# Substitutions in a minibinder against a Longimonas NlpC/P60 protein

The target was an NlpC/P60 domain-containing protein from Longimonas, possibly one domain of a longer chain. The site consisted largely of loops, with neighbouring helix and strand residues, and offered an exposed tryptophan and several arginines.

Target sequence: MLALVAGGCGSSAPTTQTPAPESSAPSSDLLERWKTEAARWEGVPHQWGGTTRRGIDCSAFVQTLYRDVVDVRLPRTTRAQVRTGARVHSRDLRPGDLVFFRLDKSRHVGVYLENGRFVHASSSQGVAVSNLHTSYWTERYWTARRIPSAQPSGVESASSSNTPRSASPRSGW

Starting 80-residue binder: DLKDYLKYKITINFTGEPEKISVYIKDLGNGYYRILLSSIDNGPEKEVITSKKSVFDDLLKANIAPDIAKKVSKVLKKVQ

Backbone model:
Amino acid sequence: MLALVAGGCGSSAPTTQTPAPESSAPSSDLLERWKTEAARWEGVPHQWGGTTRRGIDCSAFVQTLYRDVVDVRLPRTTRAQVRTGARVHSRDLRPGDLVFFRLDKSRHVGVYLENGRFVHASSSQGVAVSNLHTSYWTERYWTARRIPSAQPSGVESASSSNTPRSASPRSGW
Amino acid sequence: DLKDYLKYKITINFTGEPEKISVYIKDLGNGYYRILLSSIDNGPEKEVITSKKSVFDDLLKANIAPDIAKKVSKVLKKVQ
């Protein structure tokens, strides 16, 4: 019944300043941003060639999510999107990865979230979340792409200093 | 098989960039037509059976974006 912790006084680092009250959290917040923005689009109907909240198609929806969540501009069409970024094996999917399918007469794309789930503008349901592991989507799965600028970066070694990449501009080059 | 179809192209702006869509039209008789739509990169992706009088509404019911539906309607109304 007794637990005595000898908390060295230093460990708490008791400086009286302040605050990291609003220290923002980094990469888990990015998954939540994908989920939050996708949820705001749920139910928007599908329109072939659509680009708005009154109706949107699969590649325009992905383009819009990438612009709004990570400020990255993707090409407009699924054919161009499937050549962007780096190929990713389906077992290595991460939030934000693009997942591509071959349907009977068209290509289809969505944004991977987690646990097999991806969000997309479905022709039958509008913007919806579906699961890669259902037989329908497994049978039509084509490939996946990871867009490097959509990964959490920049701040991780924000050790900040101008260490690695940015501090030394290519002055000679 | 598309050999019995009249073929047209329309230009639309996707997010500010022009893109061409192929429009295939087959006269079915009795005032009805079959329309197939495809983007440049795909084969026919949408099929709508319609008439000149109802074409705009029928395209909207098929969940085709309104600016595309308007341009396709103009094409159909000029078909002899």

Every structure and binding outcome here was computed, and none was measured. Each variant was made from, and compared with, the best design up to that point, called the baseline.

## I21W + D41Q

I21W + D41Q made predicted binding much weaker. Binder strand residue I21 had packed against target W48, while loop residue D41 had formed a salt bridge with target R79. The variant could not be docked reliably. Crowding by tryptophan or loss of the acid could have been responsible.

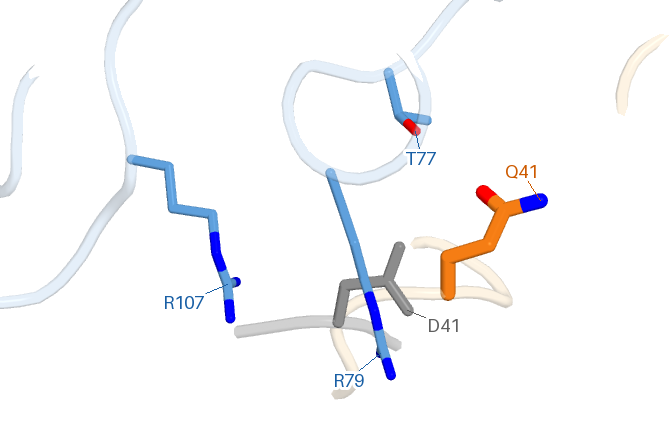
D41Q near target T77, R79 and R107, with the old side chain gray, the new one orange and target residues blue. Only one of the repeated predictions is pictured each time, with dashes for its possible hydrogen bonds; a bond that most other predictions lack is treated as absent in the text.

## L37K

Predicted affinity fell sharply with L37K. The leucine, on the binder's third strand, had rested against target W48, and no dependable complex emerged with lysine. A charged group was probably a poor replacement in this hydrophobic contact.

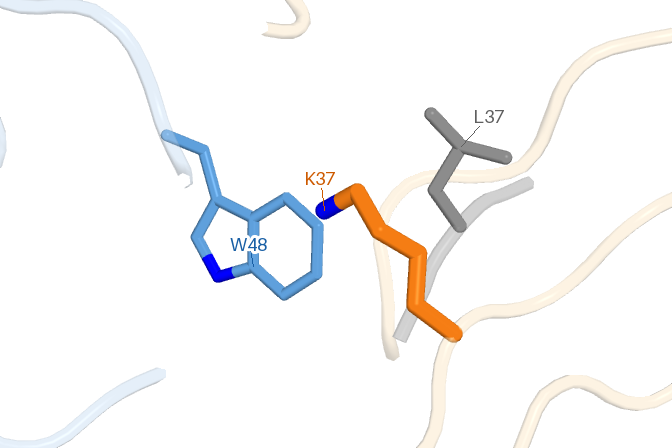
L37K beside target W48.

## I64N

I64N greatly weakened predicted binding and left the binder's placement uncertain. I64 had only grazed target Q47 and W48, so its direct contacts explained little. It did lie between binder N63 and A65, which both made backbone hydrogen bonds with target W48, and a polar replacement may have unsettled that loop.

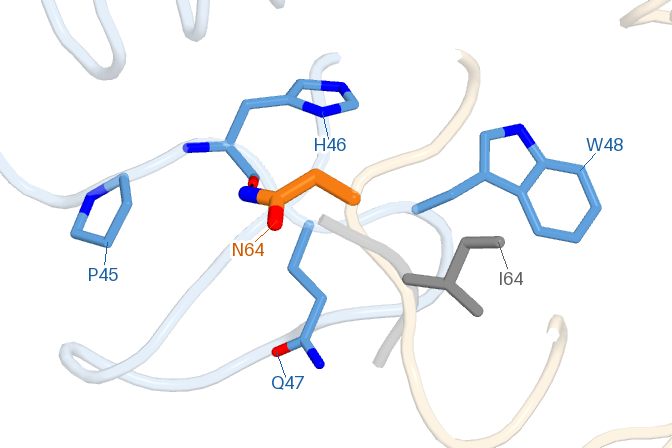
I64N with target P45, H46, Q47 and W48.

## I64G

With I64G, predicted affinity also dropped steeply, and no reliable binding mode remained. Glycine removed the side chain without adding a polar group, suggesting that the loop depended on isoleucine's hydrophobic bulk.

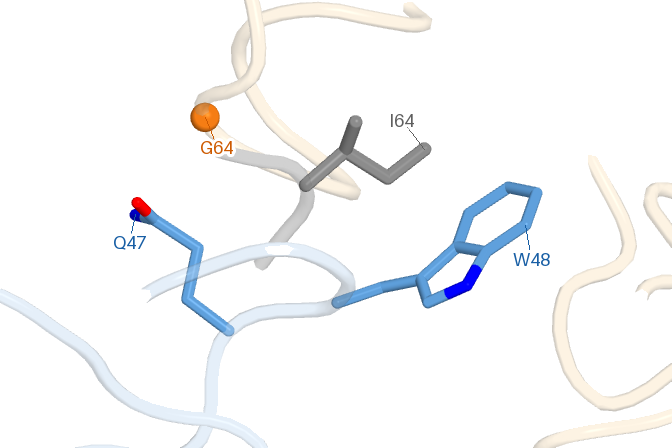
I64G next to target Q47 and W48.

## E17D + A65G

E17D + A65G made predicted binding much stronger and became the baseline. Binder strand residue E17 had lacked a steady contact, whereas D17, in a shifted pose, formed a backbone-to-backbone hydrogen bond with target R76. G65 kept the backbone bond to target W48 but lost alanine's packing on G49.

Binder N63 gained a hydrogen bond to the target H46 backbone and packed on Q47, while binder F14 moved from target R76 to A60. The smaller side chains may have allowed a better fit, although neither substitution was tested alone.

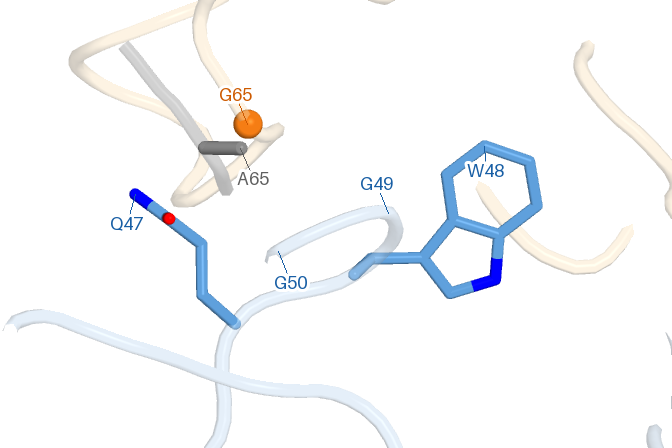
A65G with target Q47, W48, G49 and G50.

## N13Q + I40E

Predicted binding was weaker with N13Q + I40E. Binder strand position 13 merely traded a marginal contact with target R76 for one with R73. Loop residue I40 had packed on target S106 and R107, whereas E40 packed on R79 and R107 and formed a salt bridge with the latter. Binder F14 lost contact with target Q63, as did binder E45 with target S106. The new charge pair apparently did not offset these losses.

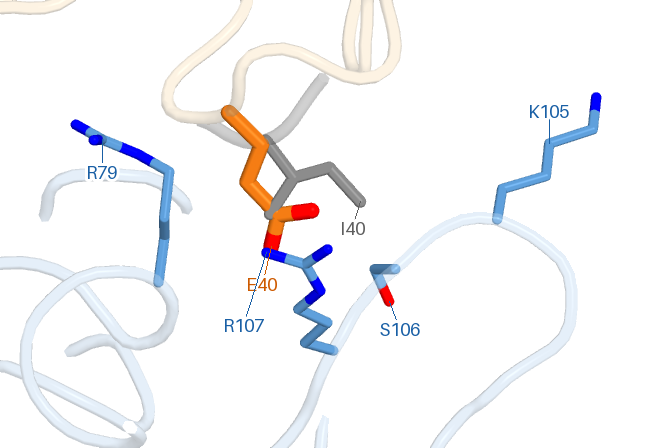
I40E among target R79, K105, S106 and R107.

## N42R + G43E

N42R + G43E caused a large fall in predicted affinity, with no credible docked arrangement. In the baseline, binder N42 had only brushed target R107, and G43 had no consistent partner. These sparse loop contacts did not explain the result.

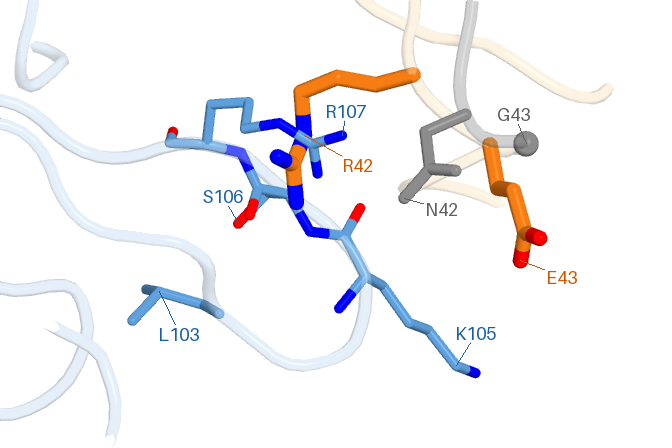
N42R + G43E laid onto the earlier design's pose, near target L103, K105, S106 and R107.

## N42R

N42R alone raised predicted affinity greatly and was carried forward as the baseline. The pose shifted, and where asparagine had scarcely reached target R107, arginine formed a salt bridge with target D57, packed on W48 and made backbone hydrogen bonds with H46 and W48. Binder F14 left target T51 and A60 for G49, R76 and T77, while binder I12 lost contact with target R76.

Arginine's reach and positive charge plausibly suited the adjacent aromatic and acidic residues, despite the like charge of target R76 nearby. The contrast with the preceding variant implicated G43E, perhaps through lost loop flexibility or added negative charge.

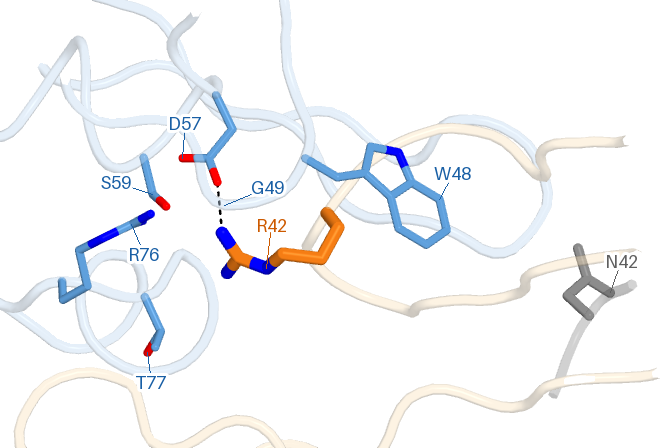
N42R with the old binder laid onto the new pose, showing target W48, G49, D57, S59, R76 and T77.

## F14Y + L37W

Predicted binding became far weaker with F14Y + L37W. On the binder's first strand, Y14 retained phenylalanine's packing on target R76 and T77 but not G49. W37 still touched target W48, yet binder R42 lost its backbone bonds with target H46 and W48, and binder D41 left target T78. Either larger side chain could have disturbed the fit.

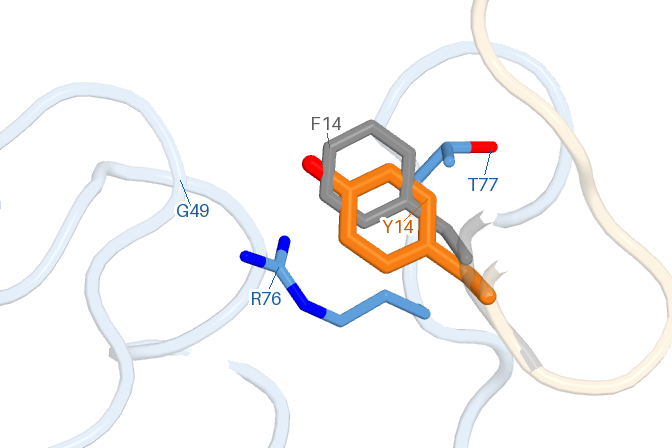
F14Y against target G49, R76 and T77.

## I68L

I68L lowered predicted affinity markedly. Both isomers packed on target W48 from the binder's second helix, but contacts elsewhere changed. Binder F14 lost target G49 and T77, and binder D17 lost its salt bridge with target R79. New hydrogen bonds from binder D17 and D41 to the backbones of target R76 and T78, respectively, apparently did not compensate. Isoleucine's branching may have helped seat the binder.

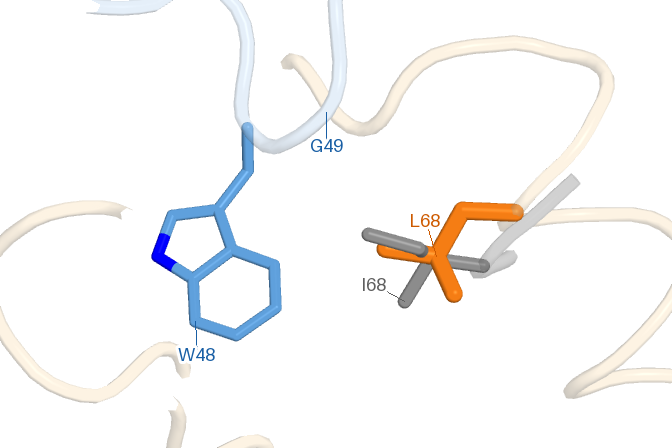
I68L beside target W48 and G49.

## P44K

P44K produced much weaker predicted binding. Binder P44 had packed on target S123, and the lysine variant had no well-defined placement. Proline may have both supplied that contact and stiffened the loop carrying R42.

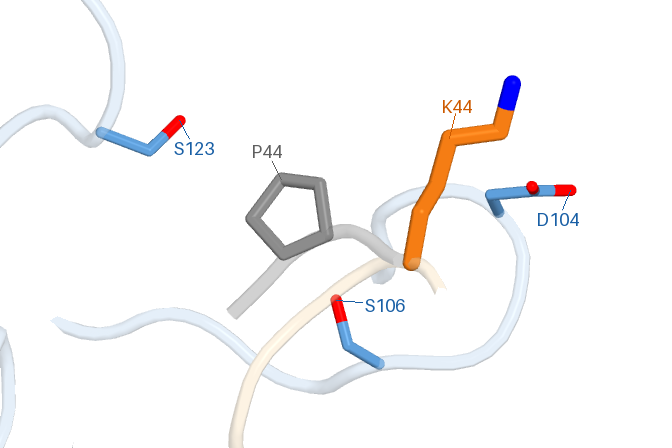
P44K near target D104, S106 and S123.

## T15H + R42Q

A steep decline in predicted affinity followed T15H + R42Q, and the complex could not be modelled with confidence. Binder loop residue T15 had made only glancing contact with target R76, whereas R42 had engaged target H46, W48 and D57. Neutral glutamine could not preserve the salt bridge, making it the likelier cause, though histidine may have contributed.

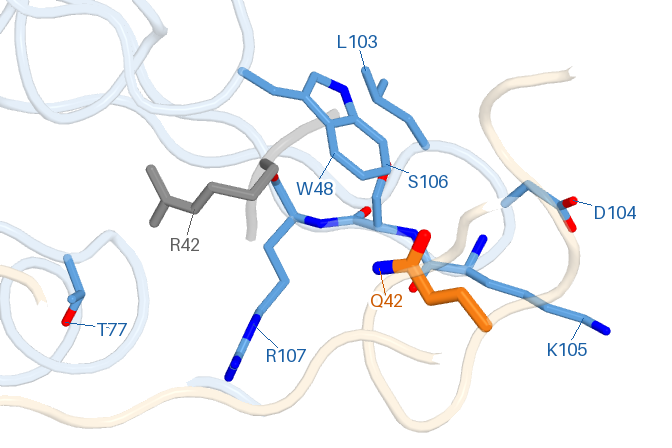
R42Q laid onto the earlier design's pose, with target W48, T77, L103, D104, K105, S106 and R107.

## R42E + G65A

R42E + G65A left predicted binding far weaker. In a shifted pose, E42 gave up arginine's contacts with target H46, W48 and D57, instead packing on R79 and forming a salt bridge with R107. A65 kept the backbone bond to target W48, but binder F14 and D17 both lost target T77. Charge reversal probably redirected the loop, although the restored alanine's effect was not isolated.

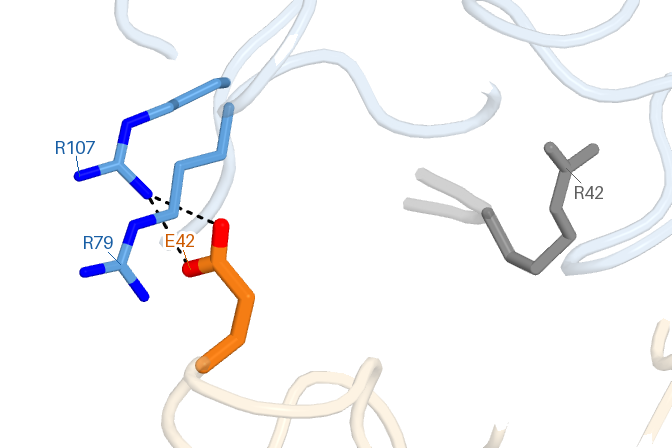
R42E with the old binder laid onto the new pose, near target R79 and R107.

## I64T

Predicted affinity fell heavily with I64T. In this baseline binder I64 packed on target W48, and threonine yielded no trustworthy pose. Threonine is also β-branched but smaller and polar, so this result, like those for asparagine and glycine, pointed to a need for hydrophobic bulk.

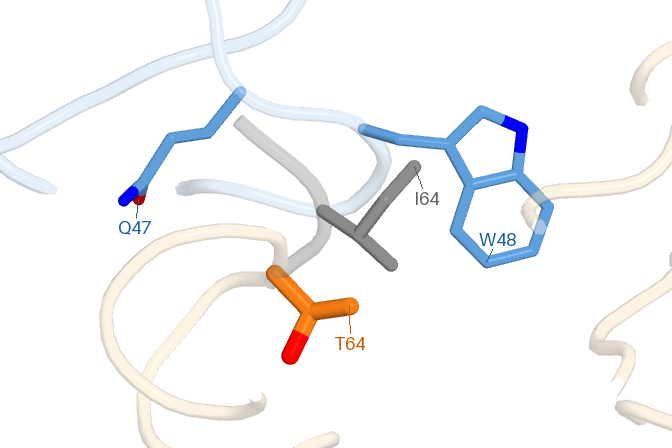
I64T next to target Q47 and W48.

## S39E

S39E weakened predicted binding substantially. Binder loop residue S39 had lain against target W48, whereas glutamate packed on T77 and hydrogen-bonded to the T78 backbone. The pose shifted, binder D17 lost its hydrogen bond to target T77, and binder F14 slid from target G49 and T77 back to T51 and A60. The longer, charged side chain probably did not fit beside the tryptophan.

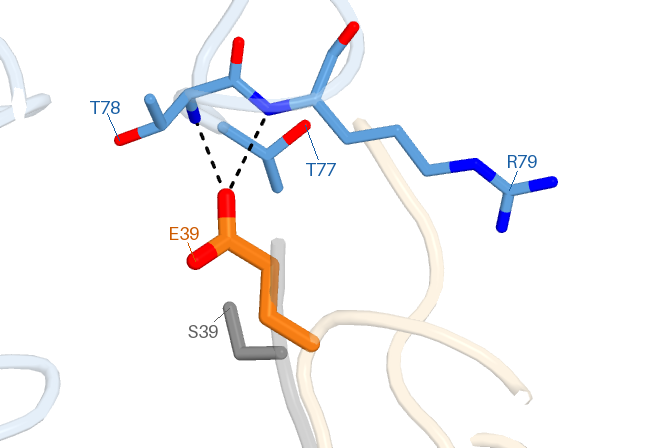
S39E with the old binder laid onto the new pose, showing target T77, T78 and R79.

## L37Y + P44A

With L37Y + P44A, predicted binding was much weaker and the docking unresolved. Binder L37 had packed on target W48, and P44 on target S123. Crowding by tyrosine or loosening of the loop by alanine would each fit the earlier results at these positions.

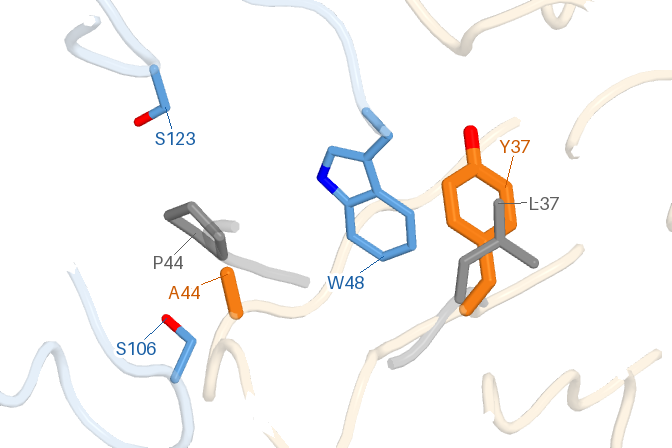
L37Y + P44A laid onto the earlier design's pose, with target W48, S106 and S123.

## Final design and the target's preferences

The best design carried E17D + N42R + A65G. Its predicted binding was much stronger than that of the starting binder, and its interface was modelled with confidence.

Final sequence: DLKDYLKYKITINFTGDPEKISVYIKDLGNGYYRILLSSIDRGPEKEVITSKKSVFDDLLKANIGPDIAKKVSKVLKKVQ

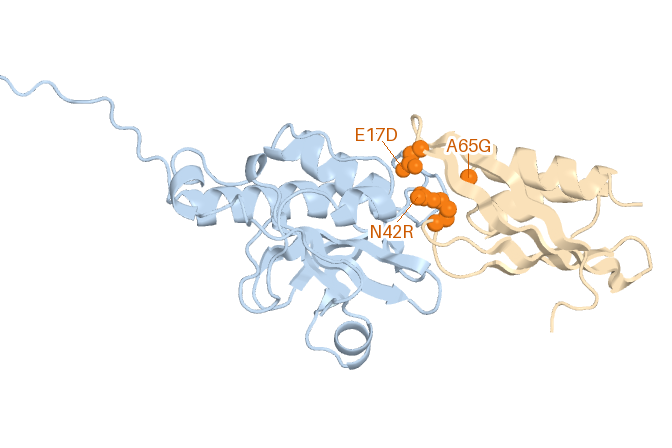
The final complex, with the target pale blue, the binder pale orange and side chains differing from the start as orange spheres.

The predictions favored a snug enclosure of target W48 by binder I21, L37, I64 and I68, with a small serine at 39, packing from K46 and backbone hydrogen bonds from N63 and G65. They also favored arginine at binder position 42, reaching target D57, in a loop retaining G43 and P44. Alongside, binder F14 packed on target G49, R76 and T77, I40 lay against target R107, and the short acids D17 and D41 paired with target R79 and R107, respectively. Support for D17 and G65 applied only to the pair.

The predictions disfavored charged, polar, larger or differently branched replacements for the aliphatic residues around target W48, along with removal of binder R42 or P44. Despite the site's arginines, every variant that introduced glutamate at binder position 39, 40, 42 or 43 had lower predicted affinity, even when it gained a salt bridge.